# Designing a minibinder against a beta-lactamase

The target is a beta-lactamase from *Arcobacter acticola*, possibly a single domain of it.

Target sequence: MAKMYYMGRGTKTDKEQALYWFTKAADASNPVAQANLAMMYLSADGVSKDVEKAIVLFTKAAEQNNLPSMLRLADLYGKGNETSLNYEKSFYWYEKAAQLNSTSAIYHVGLYYYHGYGVQKDVDKGIKYIREAKDKGYKRAENFFKLNNIR

Starting binder sequence: QEEEEDAEFAAALRLIFRMFMRFMKEVSDDDDDEEYFFRQFREFLKLMIEERRKEMEEERRRRQ

Folding the sequences together gives this model.
């Protein structure tokens, strides 16, 4: 008990300081702080879980071209396990991230075209995007071609 | 007291860096653009250090 009480004081101070600095910088519209504070809310890390607040913060950061926030938003909307499923919003953020040359985003844009998720299905366009990701060394794209017997 | 505040700030920096690295790793399967991620972190770090400097200057003025 005494050992945990002592350690809790030091650990609490570190996490409280991180929360302080992220909150202060997020209020000043720093996109890294917004993204990390969003992650804290999504994971209940130092604060109570609040997915809607996390999405607001991720969106603010993504609007400032924070690539990790774009990718997280696309994943959240594409899975629908933390928020309502929305393939159109998921595709939007993957496309924005692909414009920043994110190889994982290029792969997912290709998957969305291939399957018709949030966009009119276009198998040939999907394969073209996935091949671009493969040519850049993306392992999931290599596996896609193997699993679907596509050259 | 200053030593405690410096140690707390240093510990916060280490925690913040670990949180950033974990977040980067969770949203990037491979090394997509590590330079982009580190550039964004450096800009955040610059802001954090500048704000701490302002807070320390303000505190010194209050004590005089």
């Amino acid at each position: 008990m005494a050992k945990m009480y002592y350690m809790g004081r030091g650990t609490k101070t570190d996490k409280e300081q991180a929360l302080y600095w992220f909150t202060k910088a997020a209020d000043a519209s720093n996109p890294v702080a917004q993204a990390n504070l969003a992650m804290m809310y999504l994971s209940a890390d130092g604060v109570s879980k609040d997915v809607e607040k996390a999405i607001v913060l991720f969106t603010k950061a993504a609007e400032q071209n924070n690539l990790p926030s774009m990718l997280r938003l696309a994943d959240l909307y594409g899975k629908g396990n933390e928020t309502s499923l929305n393939y159109e919003k998921s595709f939007y953020w993957y496309e924005k991230a692909a414009q920043l040359n994110s190889t994982s985003a290029i792969y997912h844009v290709g998957l969305y075209y291939y399957h018709g998720y949030g966009v009119q299905k276009d198998v040939d366009k999907g394969i073209k995007y996935i091949r671009e990701a493969k040519d850049k060394g993306y392992k999931r794209a290599e596996n896609f071609f193997k699993l679907n017997n596509i050259r | 007291q200053e030593e405690e505040e410096d140690a707390e700030f240093a510990a916060a920096l280490r925690l913040i860096f670990r949180m950033f690295m974990r977040f980067m790793k969770e949203v990037s399967d491979d090394d997509d653009d590590e330079e982009y991620f580190f550039r964004q972190f450096r800009e955040f770090l610059k802001l954090m250090i500048e704000e701490r400097r302002k807070e320390m200057e303000e505190e010194r003025r209050r004590r005089q």

All structures and changes in binding described here are computer predictions, not laboratory measurements.

## The later turns of helix 1

Design 1 carries V27→T, which is predicted to be strongly advantageous. In the binder's first helix, V27 rests against the target's P68 and L71. Threonine keeps both contacts and also reaches the target's R72. Elsewhere, the backbone of binder E26 gains a hydrogen bond to R72, and binder D33 gains one to target S102. Threonine has valine's branched shape but carries a hydroxyl, which probably suits a spot where a nonpolar patch meets an arginine. This design becomes the reference, on which further mutations are made and against which they are judged.

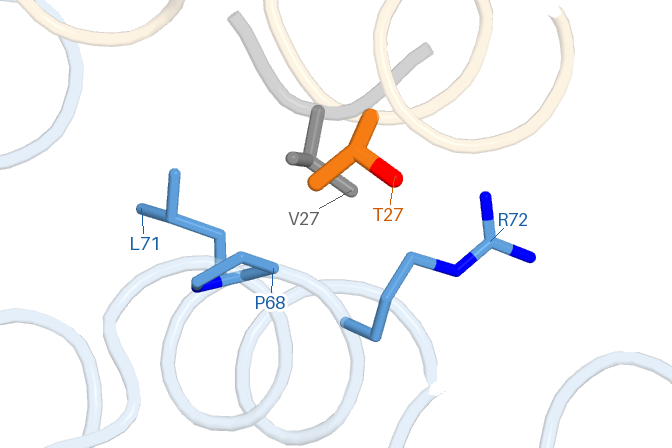
V27→T beside target P68, L71 and R72, with the old side chain in gray, the new one in orange and the target's residues in blue. The close-ups each come from a single predicted structure, whose polar contacts are dashed; the text follows the consensus of the predictions, so the two can differ.

In design 2, M19→L is predicted to be tolerated, with no real change. Methionine, on helix 1, touches the target's F22 and M40, while the shorter leucine reaches only M40. Another aliphatic side chain seems to serve about as well, and the reference keeps M19.

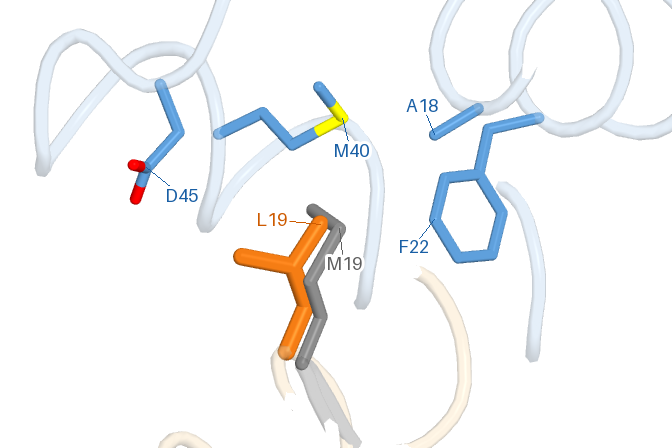
M19→L with target A18, F22, M40 and D45.

## The face of helix 2

Design 3, F37→E/F44→Y, is predicted to be severely damaging. In the reference, these helix 2 phenylalanines cover two largely nonpolar target patches: F37 lies against L67, P68 and L71, and F44 against F22, N30, V32 and A33. The mutant has no reliable bound arrangement, so its contacts cannot be read. Burying either a carboxylate or a hydroxyl here could be costly, but the two effects cannot be separated.

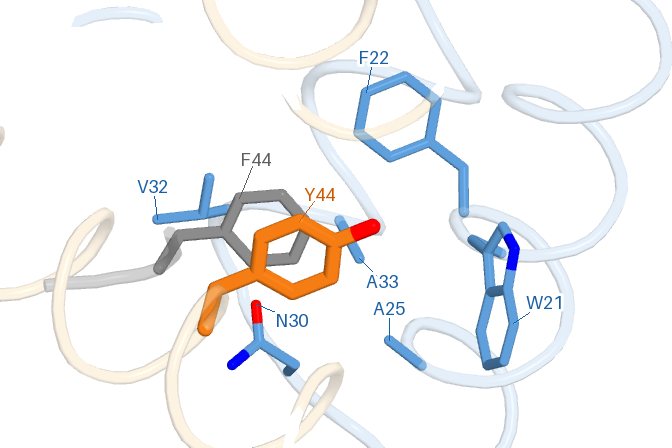
F44→Y with target W21, F22, A25, N30, V32 and A33.

For design 4, Y36→N/F44→L, the predicted effect is damaging. Binder Y36 touches target L67 and hydrogen-bonds to the backbone of target N65, whereas the shorter asparagine makes no lasting contact. Leucine at 44 keeps the target's N30 and V32 but loses F22 and A33. The binder also shifts, separating its T27 from target L71. Shrinking both aromatic residues may leave helix 2 poorly supported, and the pair is dropped.

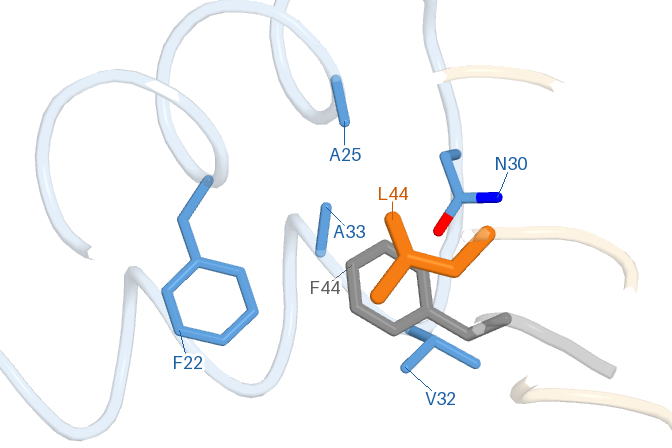
F44→L with target F22, A25, N30, V32 and A33.

## The two helices and their connecting loop

Design 5 combines M19→Y/E26→Y and is predicted to be highly damaging. Before mutation, binder M19 lies against target F22 and M40, and the backbone of binder E26 bonds to target R72. Afterwards the model cannot place the binder with confidence. A rigid ring may not fit where methionine and leucine do, though removing a negative charge near R72 could also matter.

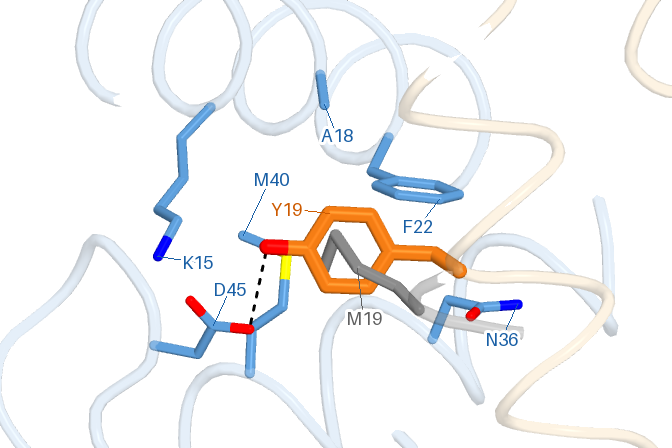
M19→Y with target K15, A18, F22, N36, M40 and D45.

With D30→S/L47→I, design 6 is also predicted to be very damaging. In the binder's loop, D30 leans on target Y138, while serine only grazes L71 and S104. On helix 2, L47 just brushes target N30, whereas isoleucine settles against A25, A28 and N30. The whole binder moves, however, and its F23 loses the target's F58 and R72. New contacts in one place may count for little if a well-embedded residue is dislodged in another.

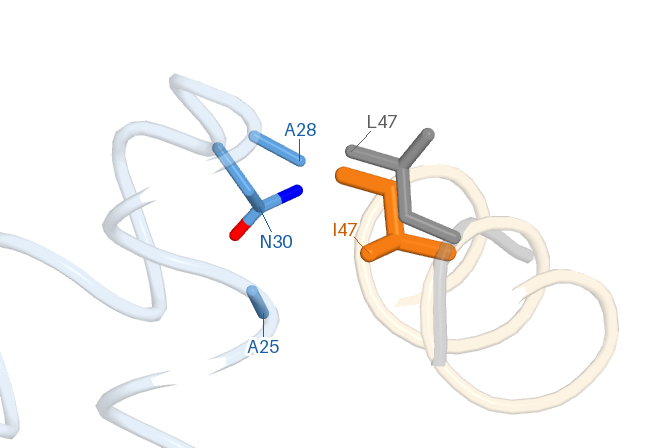
L47→I with target A25, A28 and N30, the old binder superimposed on the new pose.

Design 7 introduces S28→F/F44→L, predicted to be highly advantageous. The loop serine hardly reaches the target's L71 and S104, but phenylalanine spreads over L67, P68 and L71. Leucine at 44 holds target F22, V32 and A33, giving up only N30. Binder F20 now meets target V32, binder M24 meets P68, and T27 hydrogen-bonds to R72 as the bond from E26 disappears.

Covering the nonpolar patch with a ring is a plausible source of the gain, although neither mutation is tested alone. F44→L also appears in design 4, so its company evidently matters. Both mutations join T27 in the new reference.

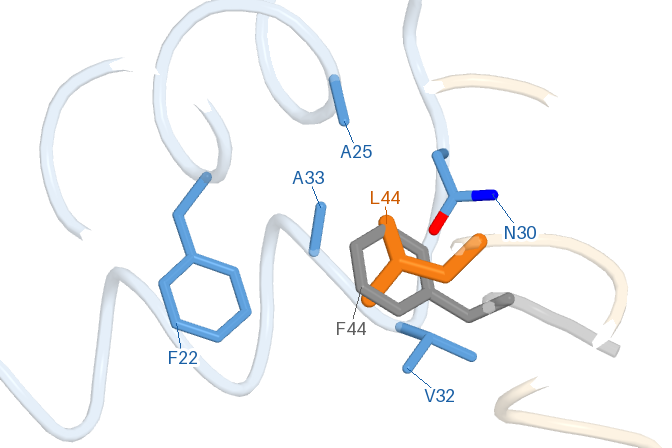
F44→L with target F22, A25, N30, V32 and A33.

F38→I, in design 8, is predicted to be tolerated and leaves the result essentially unchanged. Neither side chain at this helix 2 position stays in contact with the target, so a swap between nonpolar residues probably has little to disturb. The reference retains F38.

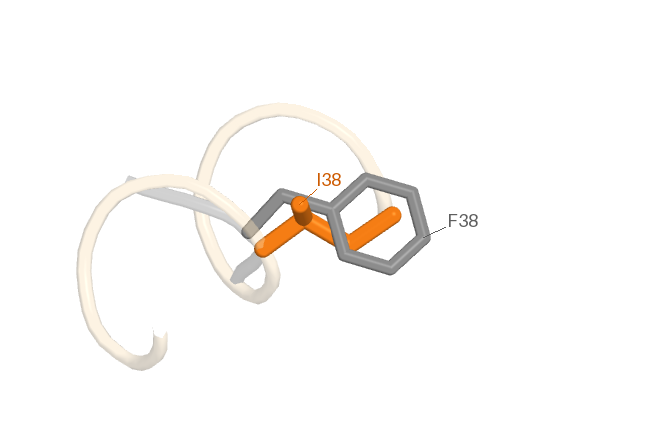
F38→I, with no target residue near enough to be drawn.

## Opposite the target helix from D14 to A25

Design 9, L15→A/I16→A, is predicted to be strongly damaging. On helix 1, L15 lies along the target's D14 and K15, and I16 touches A18 and F22. The alanines keep only D14 and F22, respectively. Binder R18 gains a salt bridge to D14, but binder E8 loses its hydrogen bond to target Q17. Trimming neighboring side chains together probably removes too much nonpolar surface from this stretch.

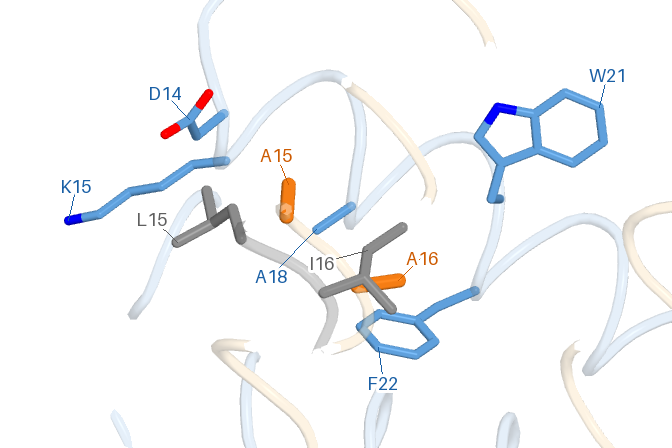
L15→A/I16→A with target D14, K15, A18, W21 and F22.

In design 10, A11→R/E51→L is predicted to be advantageous. A11, on helix 1, scarcely reaches target D14, whereas arginine forms a salt bridge with it and hydrogen-bonds to the backbone of target G8. On helix 2, leucine keeps glutamate's contact with target K24 and adds A25, although binder E55 loses its salt bridge to K24. Either charge pairing or added nonpolar contact could account for the gain. Both mutations are carried into the reference.

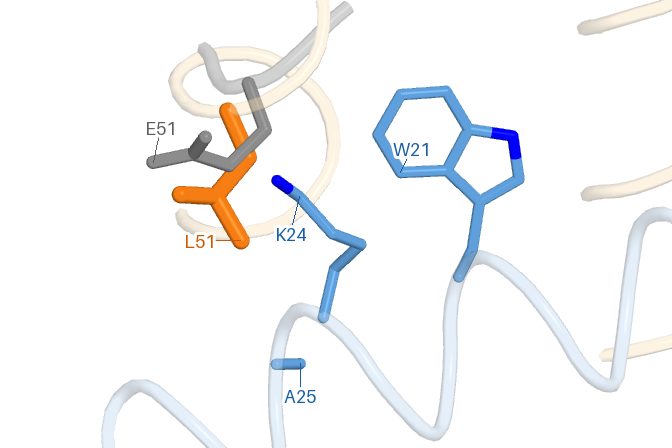
E51→L with target W21, K24 and A25.

Design 11 makes I16→A alone, and it is predicted to be tolerated, with little effect either way. Alanine again loses the target's A18 and keeps F22. Unlike design 9, this binder has L15 as well as R11 and L51, and these may make the smaller side chain affordable. I16 stays in the reference.

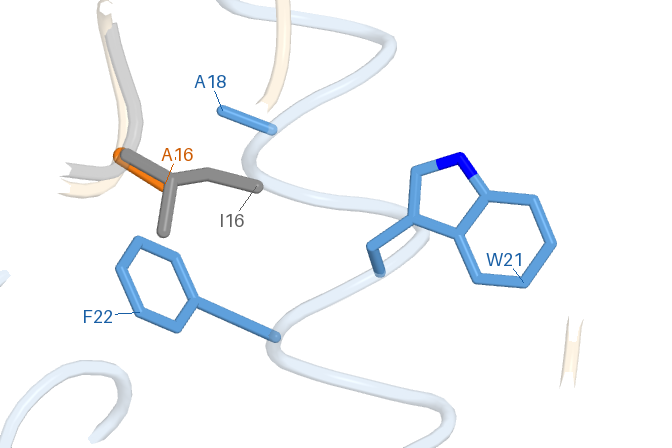
I16→A with target A18, W21 and F22.

R52→F/E57→A, in design 12, is predicted to be neutral. On helix 2, phenylalanine lies against the target's W21 just as arginine does, and position 57 has no persistent target contact in either form. A flat group of either kind can rest on a tryptophan ring, which may be why the exchange brings nothing. It is not adopted.

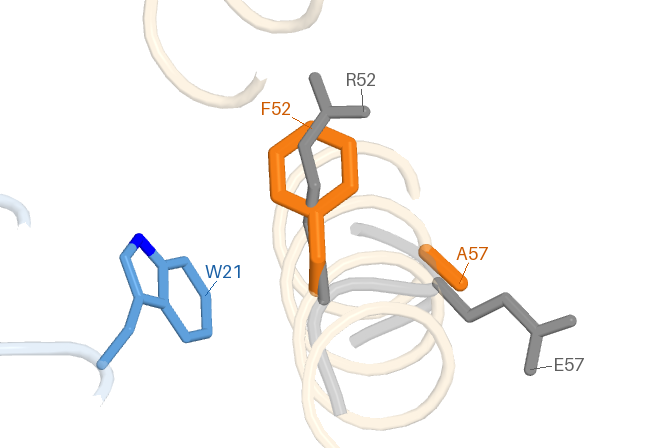
R52→F/E57→A with target W21.

## The ends of the interface

Design 13 pairs L15→A/D29→G and is predicted to be tolerated, about level with the reference. Alanine at 15 keeps target D14 but loses K15 and A18. In the loop, glycine gives up D29's salt bridge with target R140, and binder D30 leaves target Y138. These contacts appear dispensable here, and the reference stands.

Designs 11 and 13 together suggest that position 15 or 16 can shrink while the other stays large. Design 9 uses an earlier reference, however, so R11 and L51 may also be cushioning the loss.

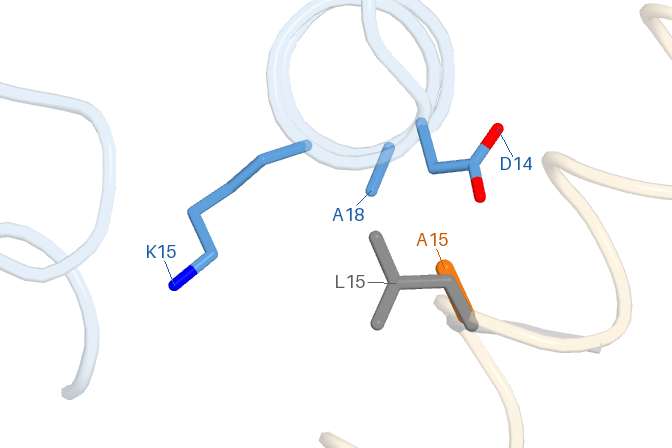
L15→A with target D14, K15 and A18.

For design 14, E4→H/I16→F, the prediction is severely damaging. Binder E4 only skims target M7, and histidine makes no stable contact. Phenylalanine at 16 keeps target F22 but loses A18, and across on helix 2, M48 loses target F22 and A25. Since alanine at 16 also loses A18 without harm, crowding by the ring is a likelier explanation than that missing contact. A contribution from H4 cannot be excluded.

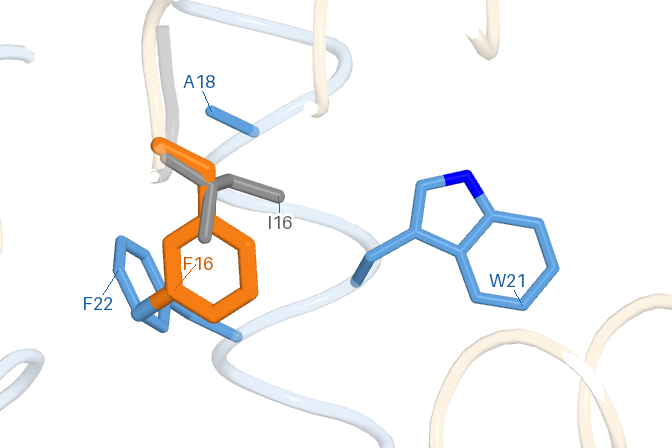
I16→F with target A18, W21 and F22.

Design 15, E5→D/I16→A, is predicted to be tolerated, with no appreciable change. Position 5, early in helix 1, has no regular target contact as either acid, and A16 once more touches only target F22. The salt bridge from binder D29 to target R140 disappears, again at no apparent cost. Neither mutation is kept.

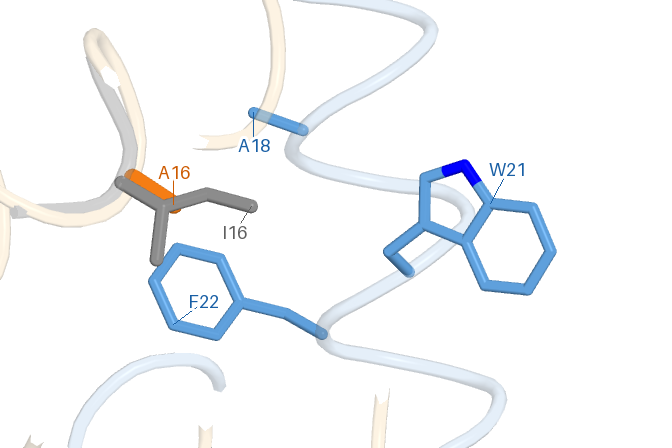
I16→A with target A18, W21 and F22.

In design 16, D29→H/M48→F is predicted to make no real difference. Histidine in the loop forfeits the salt bridge to target R140, while phenylalanine on helix 2 meets the same target residues as methionine: W21, F22 and A25. This site seems to have room for a ring without rewarding one, so the reference is unchanged.

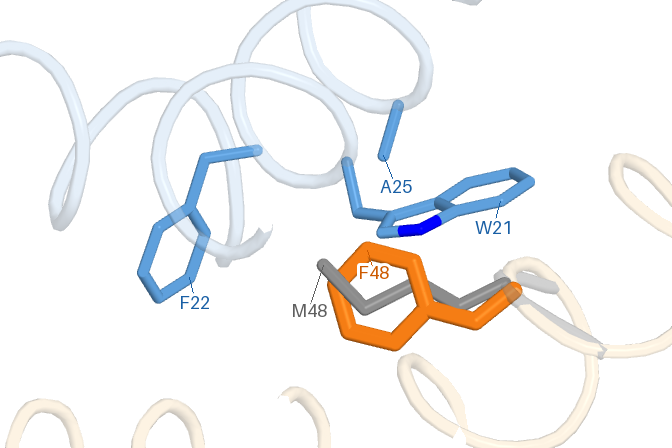
M48→F with target W21, F22 and A25.

## What the target asks of a binder

The best design is design 10, which carries A11→R/V27→T/S28→F/F44→L/E51→L. Its interface is modelled with confidence, and it is predicted to bind far better than the starting binder.

Final binder sequence: QEEEEDAEFARALRLIFRMFMRFMKETFDDDDDEEYFFRQFRELLKLMIELRRKEMEEERRRRQ

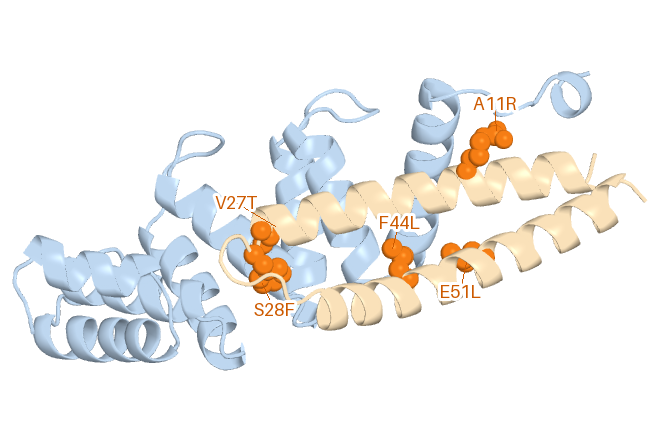
The final complex, with the target in pale blue, the binder in pale orange and the side chains that differ from the start as orange spheres.

The predictions favor broad nonpolar coverage of two target regions. Around target P68, binder F23 reaches A35, M39 and F58, F28 covers L67 and L71, and T27 offers a small polar side chain to R72. Of the retained mutations, only V27→T shows its benefit in isolation.

Around target W21, F22, A25 and V32, the models favor nonpolar residues at binder positions 16, 19, 44, 48 and 51. Position 16 accepts isoleucine or alanine, 19 methionine or leucine, and 48 methionine or phenylalanine. Leucine serves at 44 alongside F28. At the edge, the preferred design sets R11 against target D14, whereas the salt bridge from binder D29 to target R140 appears optional.

The predictions argue against shrinking positions 15 and 16 together, placing aromatic rings at 16 or 19, making 37 and 44 more polar, and combining N36 with L44 or S30 with I47. Each warning comes from a double mutant, so none establishes the effect of a single residue.